# Substitutions in a nanobody against a DUF3303 domain-containing protein

The target is a DUF3303 domain-containing protein.

Target sequence: MKFMMTFHWAPDKEQRAEAIDRFLRTGGLPPEGIQLLGRWTSADLGSGFDLLETDDAAKLTEFAYQWSDLMELEIMPVLEDAELAAVLGRVAKK

Starting nanobody, numbered sequentially along the chain: EVQLVESGGGVVQPGGSLRLSCAASGFTLSDANIYWYRQAAGIERELIASIVGDVRPYYVDSVKGRFTISRDNSENTMYLQMNSLRAEDTGLYYCAAASYRDPSGFRYMYSYWGQGTLVTVSS

Predicted complex (target, then binder):
């Protein structure tokens, strides 16, 4: 199942410096059981987006916890186009 | 088939040395981020050394100056040289790697984990 994790960098200079250092040490590697399918960072360095795949929601919470001291995080399930089309086909049918 | 396989663990006296190996198959380590983790009994798995990108290696303070992470691209293998071992270094050691792949025009970062090799430092 796929999830989008959105993270927001703190504006505080010391917290940003620590977040950069931790990223350089870890590469942002998620816990075992999560695959990172893509990572994008906004050009203003204010936010970022991880597309994640896992079948274990507890691992998502573990990943969020590893970063929640430095960033504000949101996690939402996402559908790819084929999955969305299947849902829309069902709800449009009577 | 993609694998990371650790070897080189064992029993060693305090002050001794061990060299852990982690052989990769099914992907190339040359462009991967590489990691060593340690898990002592009753403690969470801890990052102890890494090479991320072309940045100089990272070491946790407790192993800095004693342990060296490296890779050999010709053997597709990463290493952890452990010197001046102490009783508190006892634990299960895991290698990990993160590699980029580009199937069908998409770039993915895949992470891989070894199963661990036991290091026991005892007098």

All structures and binding outcomes here are in silico predictions, not measurements.

Step 1. S99G and Y108R alter CDR3, where S99 has no stable target contact and Y108 rests against target L37. The variant outperforms the starting design in silico and becomes the parent. R108 lies against target L37, G38 and W40, hydrogen-bonds to the L37 backbone and forms a salt bridge with target E80. G99 makes no lasting contact, so the charge pair is the likelier cause, although neither substitution is tested alone.

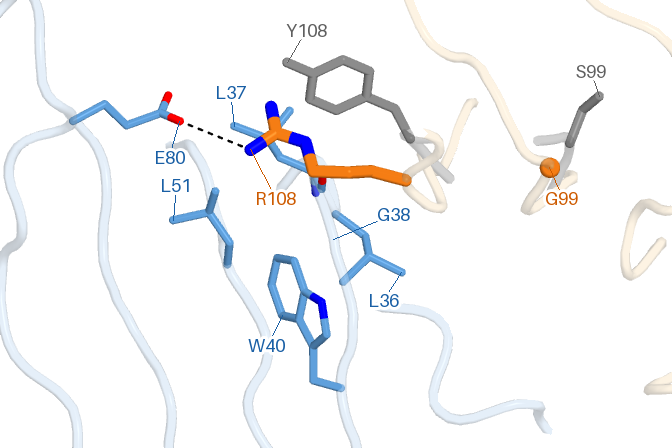
Y108R and S99G with target L37, G38, W40 and E80, showing old side chains in gray, new ones in orange and target residues in blue. Here and below, any dashes link polar atoms that lie close in one sampled model; the discussion ignores those that don't recur across predictions.

Step 2. V52L changes a CDR2 residue touching target L24 and G27, while M109V changes a CDR3 residue that contacts target L36 and shares a backbone hydrogen bond with G38. The pair underperforms by a wide margin, and the parent stays. No reliable binding pose emerges, so contacts cannot show which substitution is responsible.

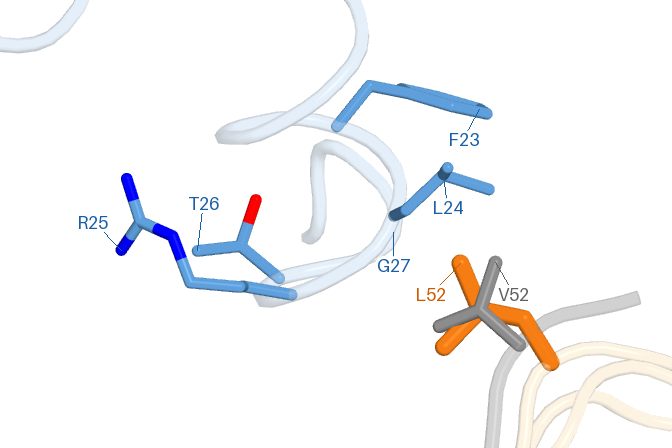
V52L beside target residues F23 to G27.

Step 3. S111N replaces a CDR3 serine that hydrogen-bonds to the backbone of target L36. It outperforms the parent and is carried forward. N111 bonds to the backbones of target I34 and L36, bonds through its own backbone to Q35, and touches L29, P30 and Q35. The longer amide side chain probably helps by spanning the start of the target strand and the preceding loop.

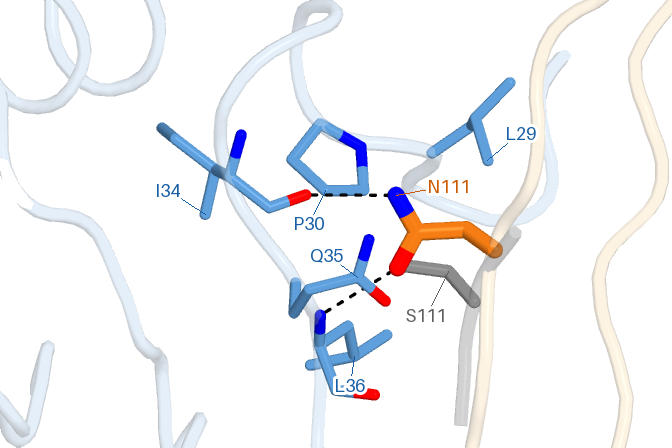
S111N with target L29, P30, I34, Q35 and L36.

Step 4. S50Q lengthens a CDR2 residue that hydrogen-bonds to the backbone of R25 in the target helix. The variant strongly underperforms and is dropped. Q50 only grazes target L24 and G27, and binder Y35 and V52 lose their contacts with target T26 and G27, respectively. Glutamine appears too long for this site and may displace its neighbors.

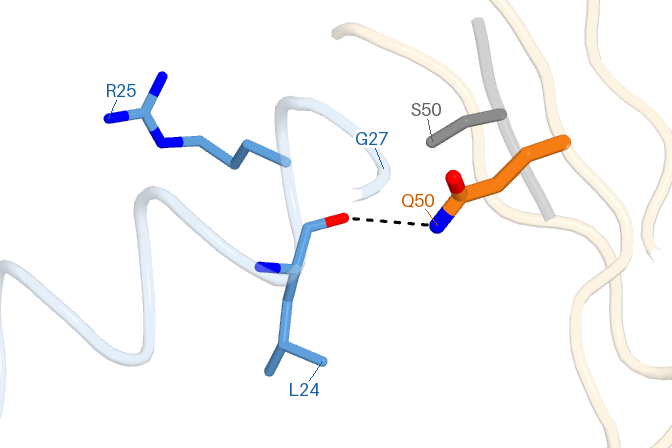
S50Q with target L24, R25 and G27.

Step 5. N111G removes the side chain that bonds to the backbones of target I34 and L36 and touches L29, P30 and Q35. In silico it underperforms heavily, so N111 is retained. The variant has no dependable pose. Loss of the amide's bonds, perhaps with added backbone flexibility, is a plausible cause.

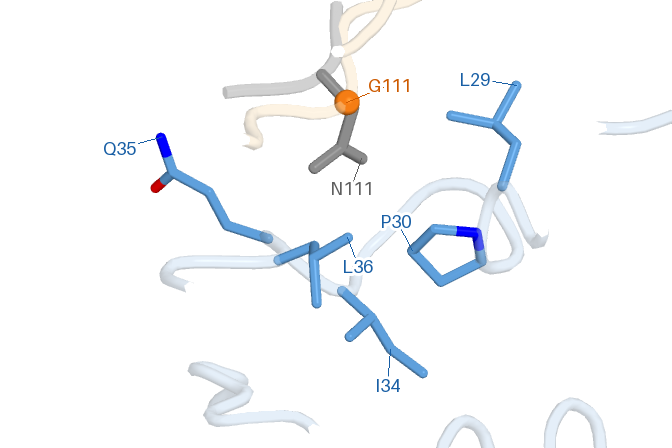
N111G with target L29, P30 and I34 to L36.

Step 6. V55R in CDR2 and F106V in CDR3 replace residues with no persistent target contact. The variant performs on a par with the parent and is not adopted. R55 reaches target L24, while V106 stays out of the interface. The added contact seems to be worth little, unless F106V offsets it.

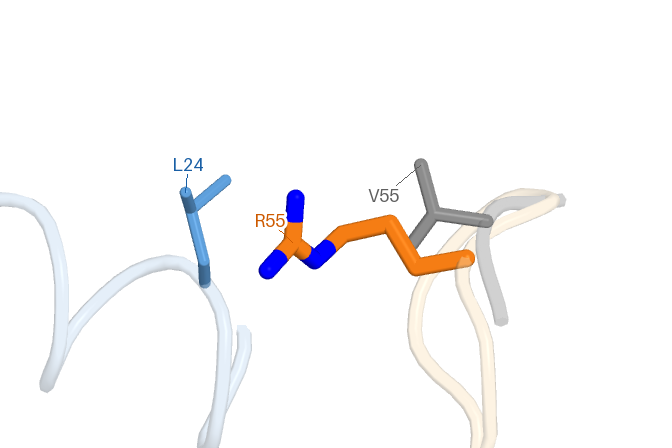
V55R with target L24.

Step 7. Y58Q removes a CDR2 ring lying against target R25, and A98F enlarges a CDR3 residue that just brushes target L29. Together they greatly underperform the parent, and neither is kept. The complex cannot be placed with confidence. Lost packing at binder position 58 and crowding at 98 are both possible explanations.

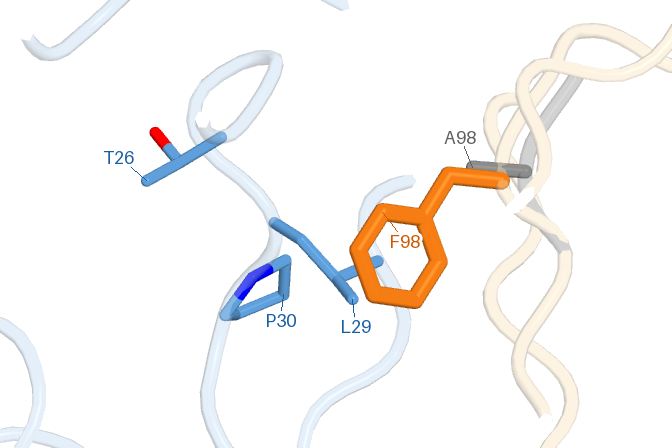
A98F, with the variant laid onto the parent's pose, near target T26, L29 and P30.

Step 8. Y58L changes only the tyrosine that rests on target R25. It underperforms by a large margin, and Y58 stays. L58 makes no sustained contact, binder Y35 and S50 lose their hydrogen bonds to the target helix, and binder V52 leaves target G27. The tyrosine's broad face against the arginine probably helps seat this whole side of the interface.

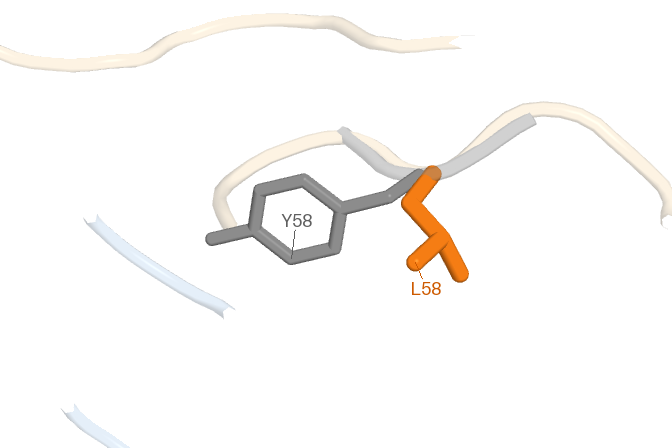
Y58L, with the parent laid onto the new pose and no target residue close enough to be drawn.

Step 9. R108V and M109Y alter adjacent CDR3 residues. R108 touches target L37 and pairs with E80, while M109 lies along target L36 to R39 and shares a backbone hydrogen bond with L37. The variant underperforms in silico and is set aside. V108 has no stable contact, and Y109 keeps target L36 to G38 but loses R39 and the backbone bond. Losses at either position could explain the decline.

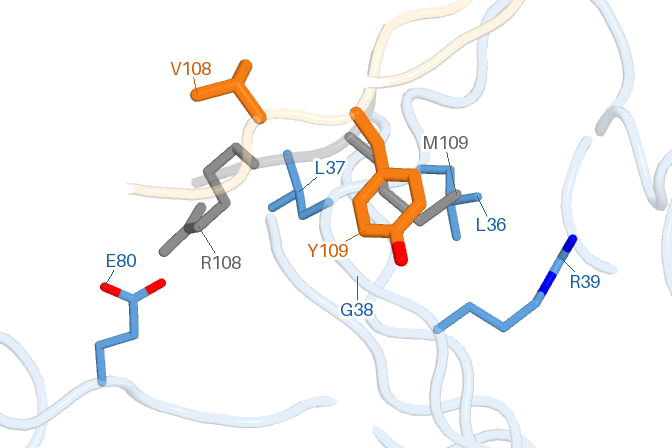
M109Y and R108V with target L36 to R39 and E80.

Step 10. V52W and A98W put tryptophans in place of a valine touching target G27 and an alanine at the edge of contact with target L29. This combination underperforms severely, leaving the parent unchanged. W52 meets target F23, and W98 contacts target L29, L36, G38 and R39 and bonds to the L36 backbone. However, binder Y35 loses target T26, and binder Y37 loses target L29. The large rings seem to gain their contacts by disturbing the existing fit.

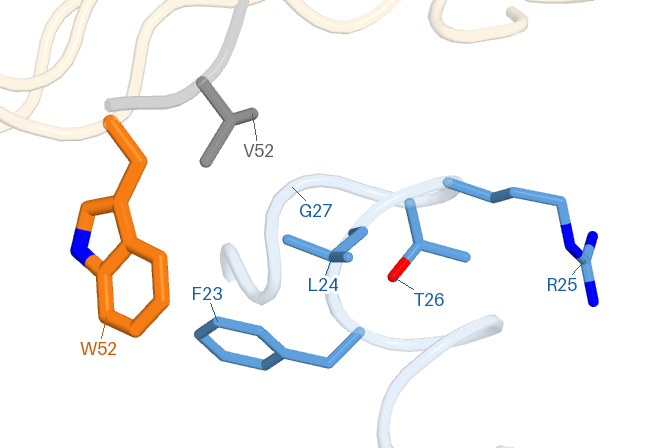
V52W beside target residues F23 to G27.

Step 11. Y58R, M109V and Y110F replace residues that, respectively, rest on target R25, cover target L36 to R39, and skim target Q35 and L36. The variant underperforms the parent and is discarded. R58 forms a salt bridge with target D21 but sits against the like-charged R25. V109 loses target R39 and the backbone bond to L37, F110 remains marginal, and binder R108 loses target L37 and E80. Charge repulsion and a loosened CDR3 may both contribute.

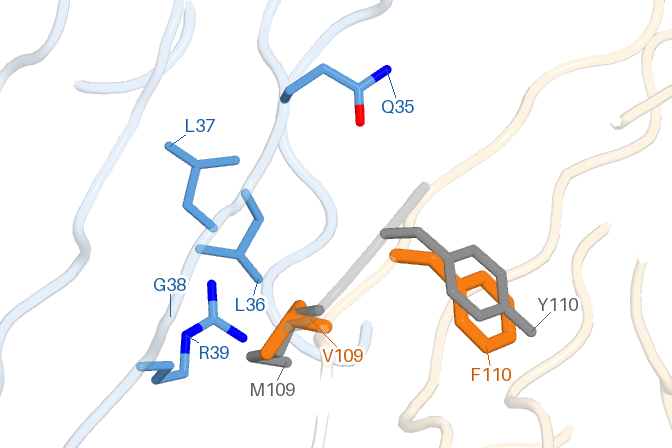
M109V and Y110F along target Q35 to R39.

Step 12. G53F and V55R in CDR2, with S104G in CDR3, change positions that lack any consistent target contact. The result outperforms the parent in silico, and all three are carried forward. F53 packs against target F23 and L24, R55 also reaches L24, and G104 stays clear. Since V55R brings no gain alongside F106V in step 6, hydrophobic packing by F53 is the likeliest cause, though it is not isolated.

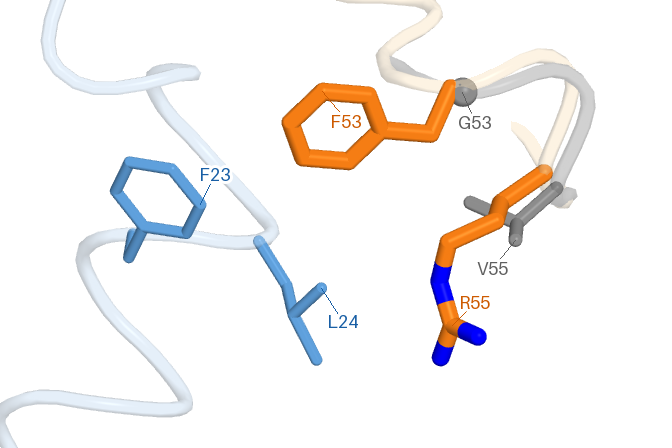
G53F and V55R with target F23 and L24.

Step 13. N111D puts a carboxylate in place of the amide at a position bonded to the backbones of target I34 and L36. It underperforms, so the parent keeps N111. D111 touches target L29, P30 and Q35 and still bonds to L36, but the bonds to I34 and Q35 disappear. Aspartate has a similar shape but lacks a side-chain hydrogen-bond donor, which probably matters here.

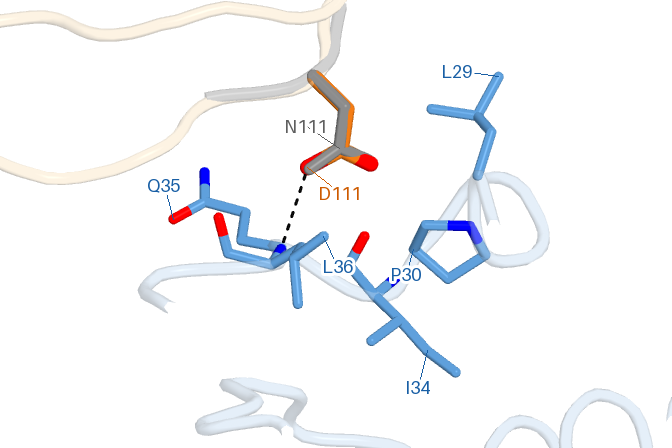
N111D with target L29, P30, I34, Q35 and L36.

Step 14. Y35F removes the hydroxyl from a CDR1 tyrosine that bonds to the backbone of target T26 and contacts T26 and L29. Predicted binding is essentially unchanged, and the parent is retained. F35 lies against target T26, G27 and L29 without the hydrogen bond, suggesting that ring packing is enough at this position.

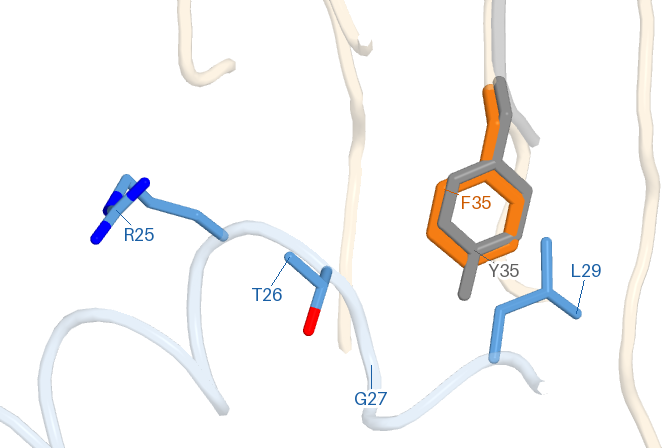
Y35F with target R25, T26, G27 and L29.

Step 15. Y35N, S50Y and Y58E change residues facing the target helix: Y35 contacts target T26 and L29, S50 bonds to the backbone of target R25, and Y58 leans on that arginine. The variant underperforms sharply and is not kept. With no trustworthy pose, the cause is uncertain, although steps 4 and 8 suggest that enlarging S50 and losing Y58 are each costly.

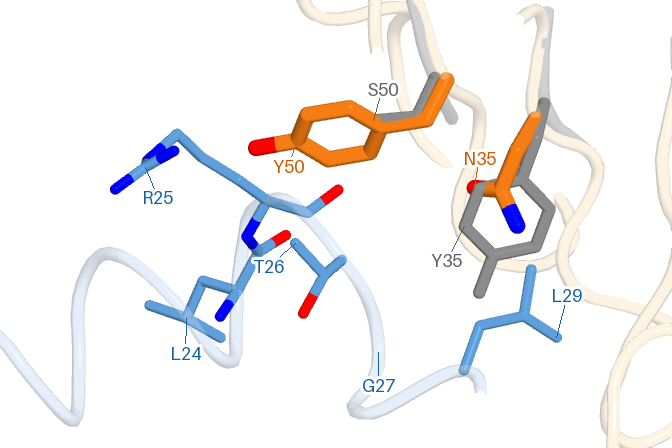
Y35N and S50Y, with the variant laid onto the parent's pose, near target L24 to G27 and L29.

Step 16. F53M and Y58I replace the CDR2 rings that cover target F23 and L24, and target R25, respectively. The pair underperforms in silico, and the parent stands. M53 keeps target F23 but loses L24, while I58 still touches target R25. Aliphatic side chains may cover the helix less fully than rings, but the two effects cannot be separated.

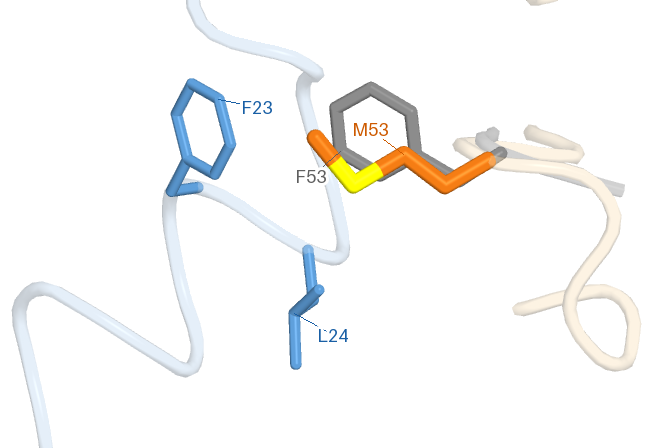
F53M with target F23 and L24.

The best design is the parent from step 12, carrying G53F, V55R, S99G, S104G, Y108R and S111N. It far outperforms the starting nanobody in silico, and its interface is predicted with confidence.

Final sequence: EVQLVESGGGVVQPGGSLRLSCAASGFTLSDANIYWYRQAAGIERELIASIVFDRRPYYVDSVKGRFTISRDNSENTMYLQMNSLRAEDTGLYYCAAAGYRDPGGFRRMYNYWGQGTLVTVSS

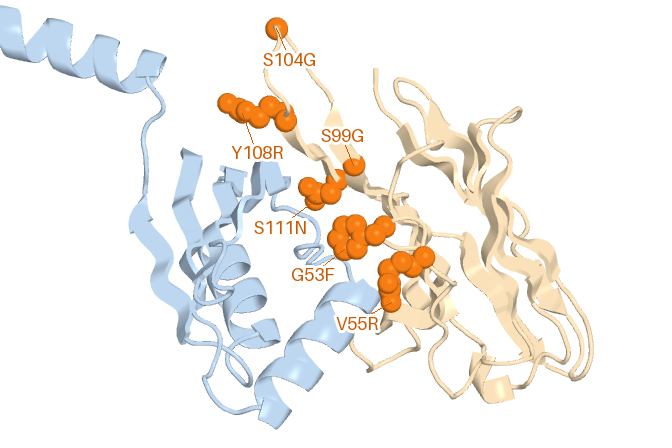
The final complex, with the target in pale blue, the binder in pale orange and side chains that differ from the start as orange spheres.

The predictions favor a binder that engages both the target helix at F23 to T26 and the target strand at Q35 to R39. Along the strand, they favor asparagine at binder position 111 for bonding to the target backbone, ahead of serine, aspartate and glycine. They also support arginine at 108, paired with target E80, and methionine at 109, although that evidence comes from combined substitutions.

At the helix, the predictions favor a small hydrogen-bonding serine at binder position 50, tyrosine at 58 against target R25, and probably phenylalanine at 53 over target F23 and L24. Binder position 35 accepts tyrosine or phenylalanine. Framework residues Y37, R45, L47 and W113 complete the modelled interface around target T26, L29 and E32, but are not varied.

The predictions disfavor lengthening binder S50, replacing Y58 or N111, and giving up the salt bridge to target E80. Variants with larger residues at binder positions 52 or 98 also fare poorly, though none is tested alone. Added bulk appears most useful where it extends the interface and leaves the established contacts in place.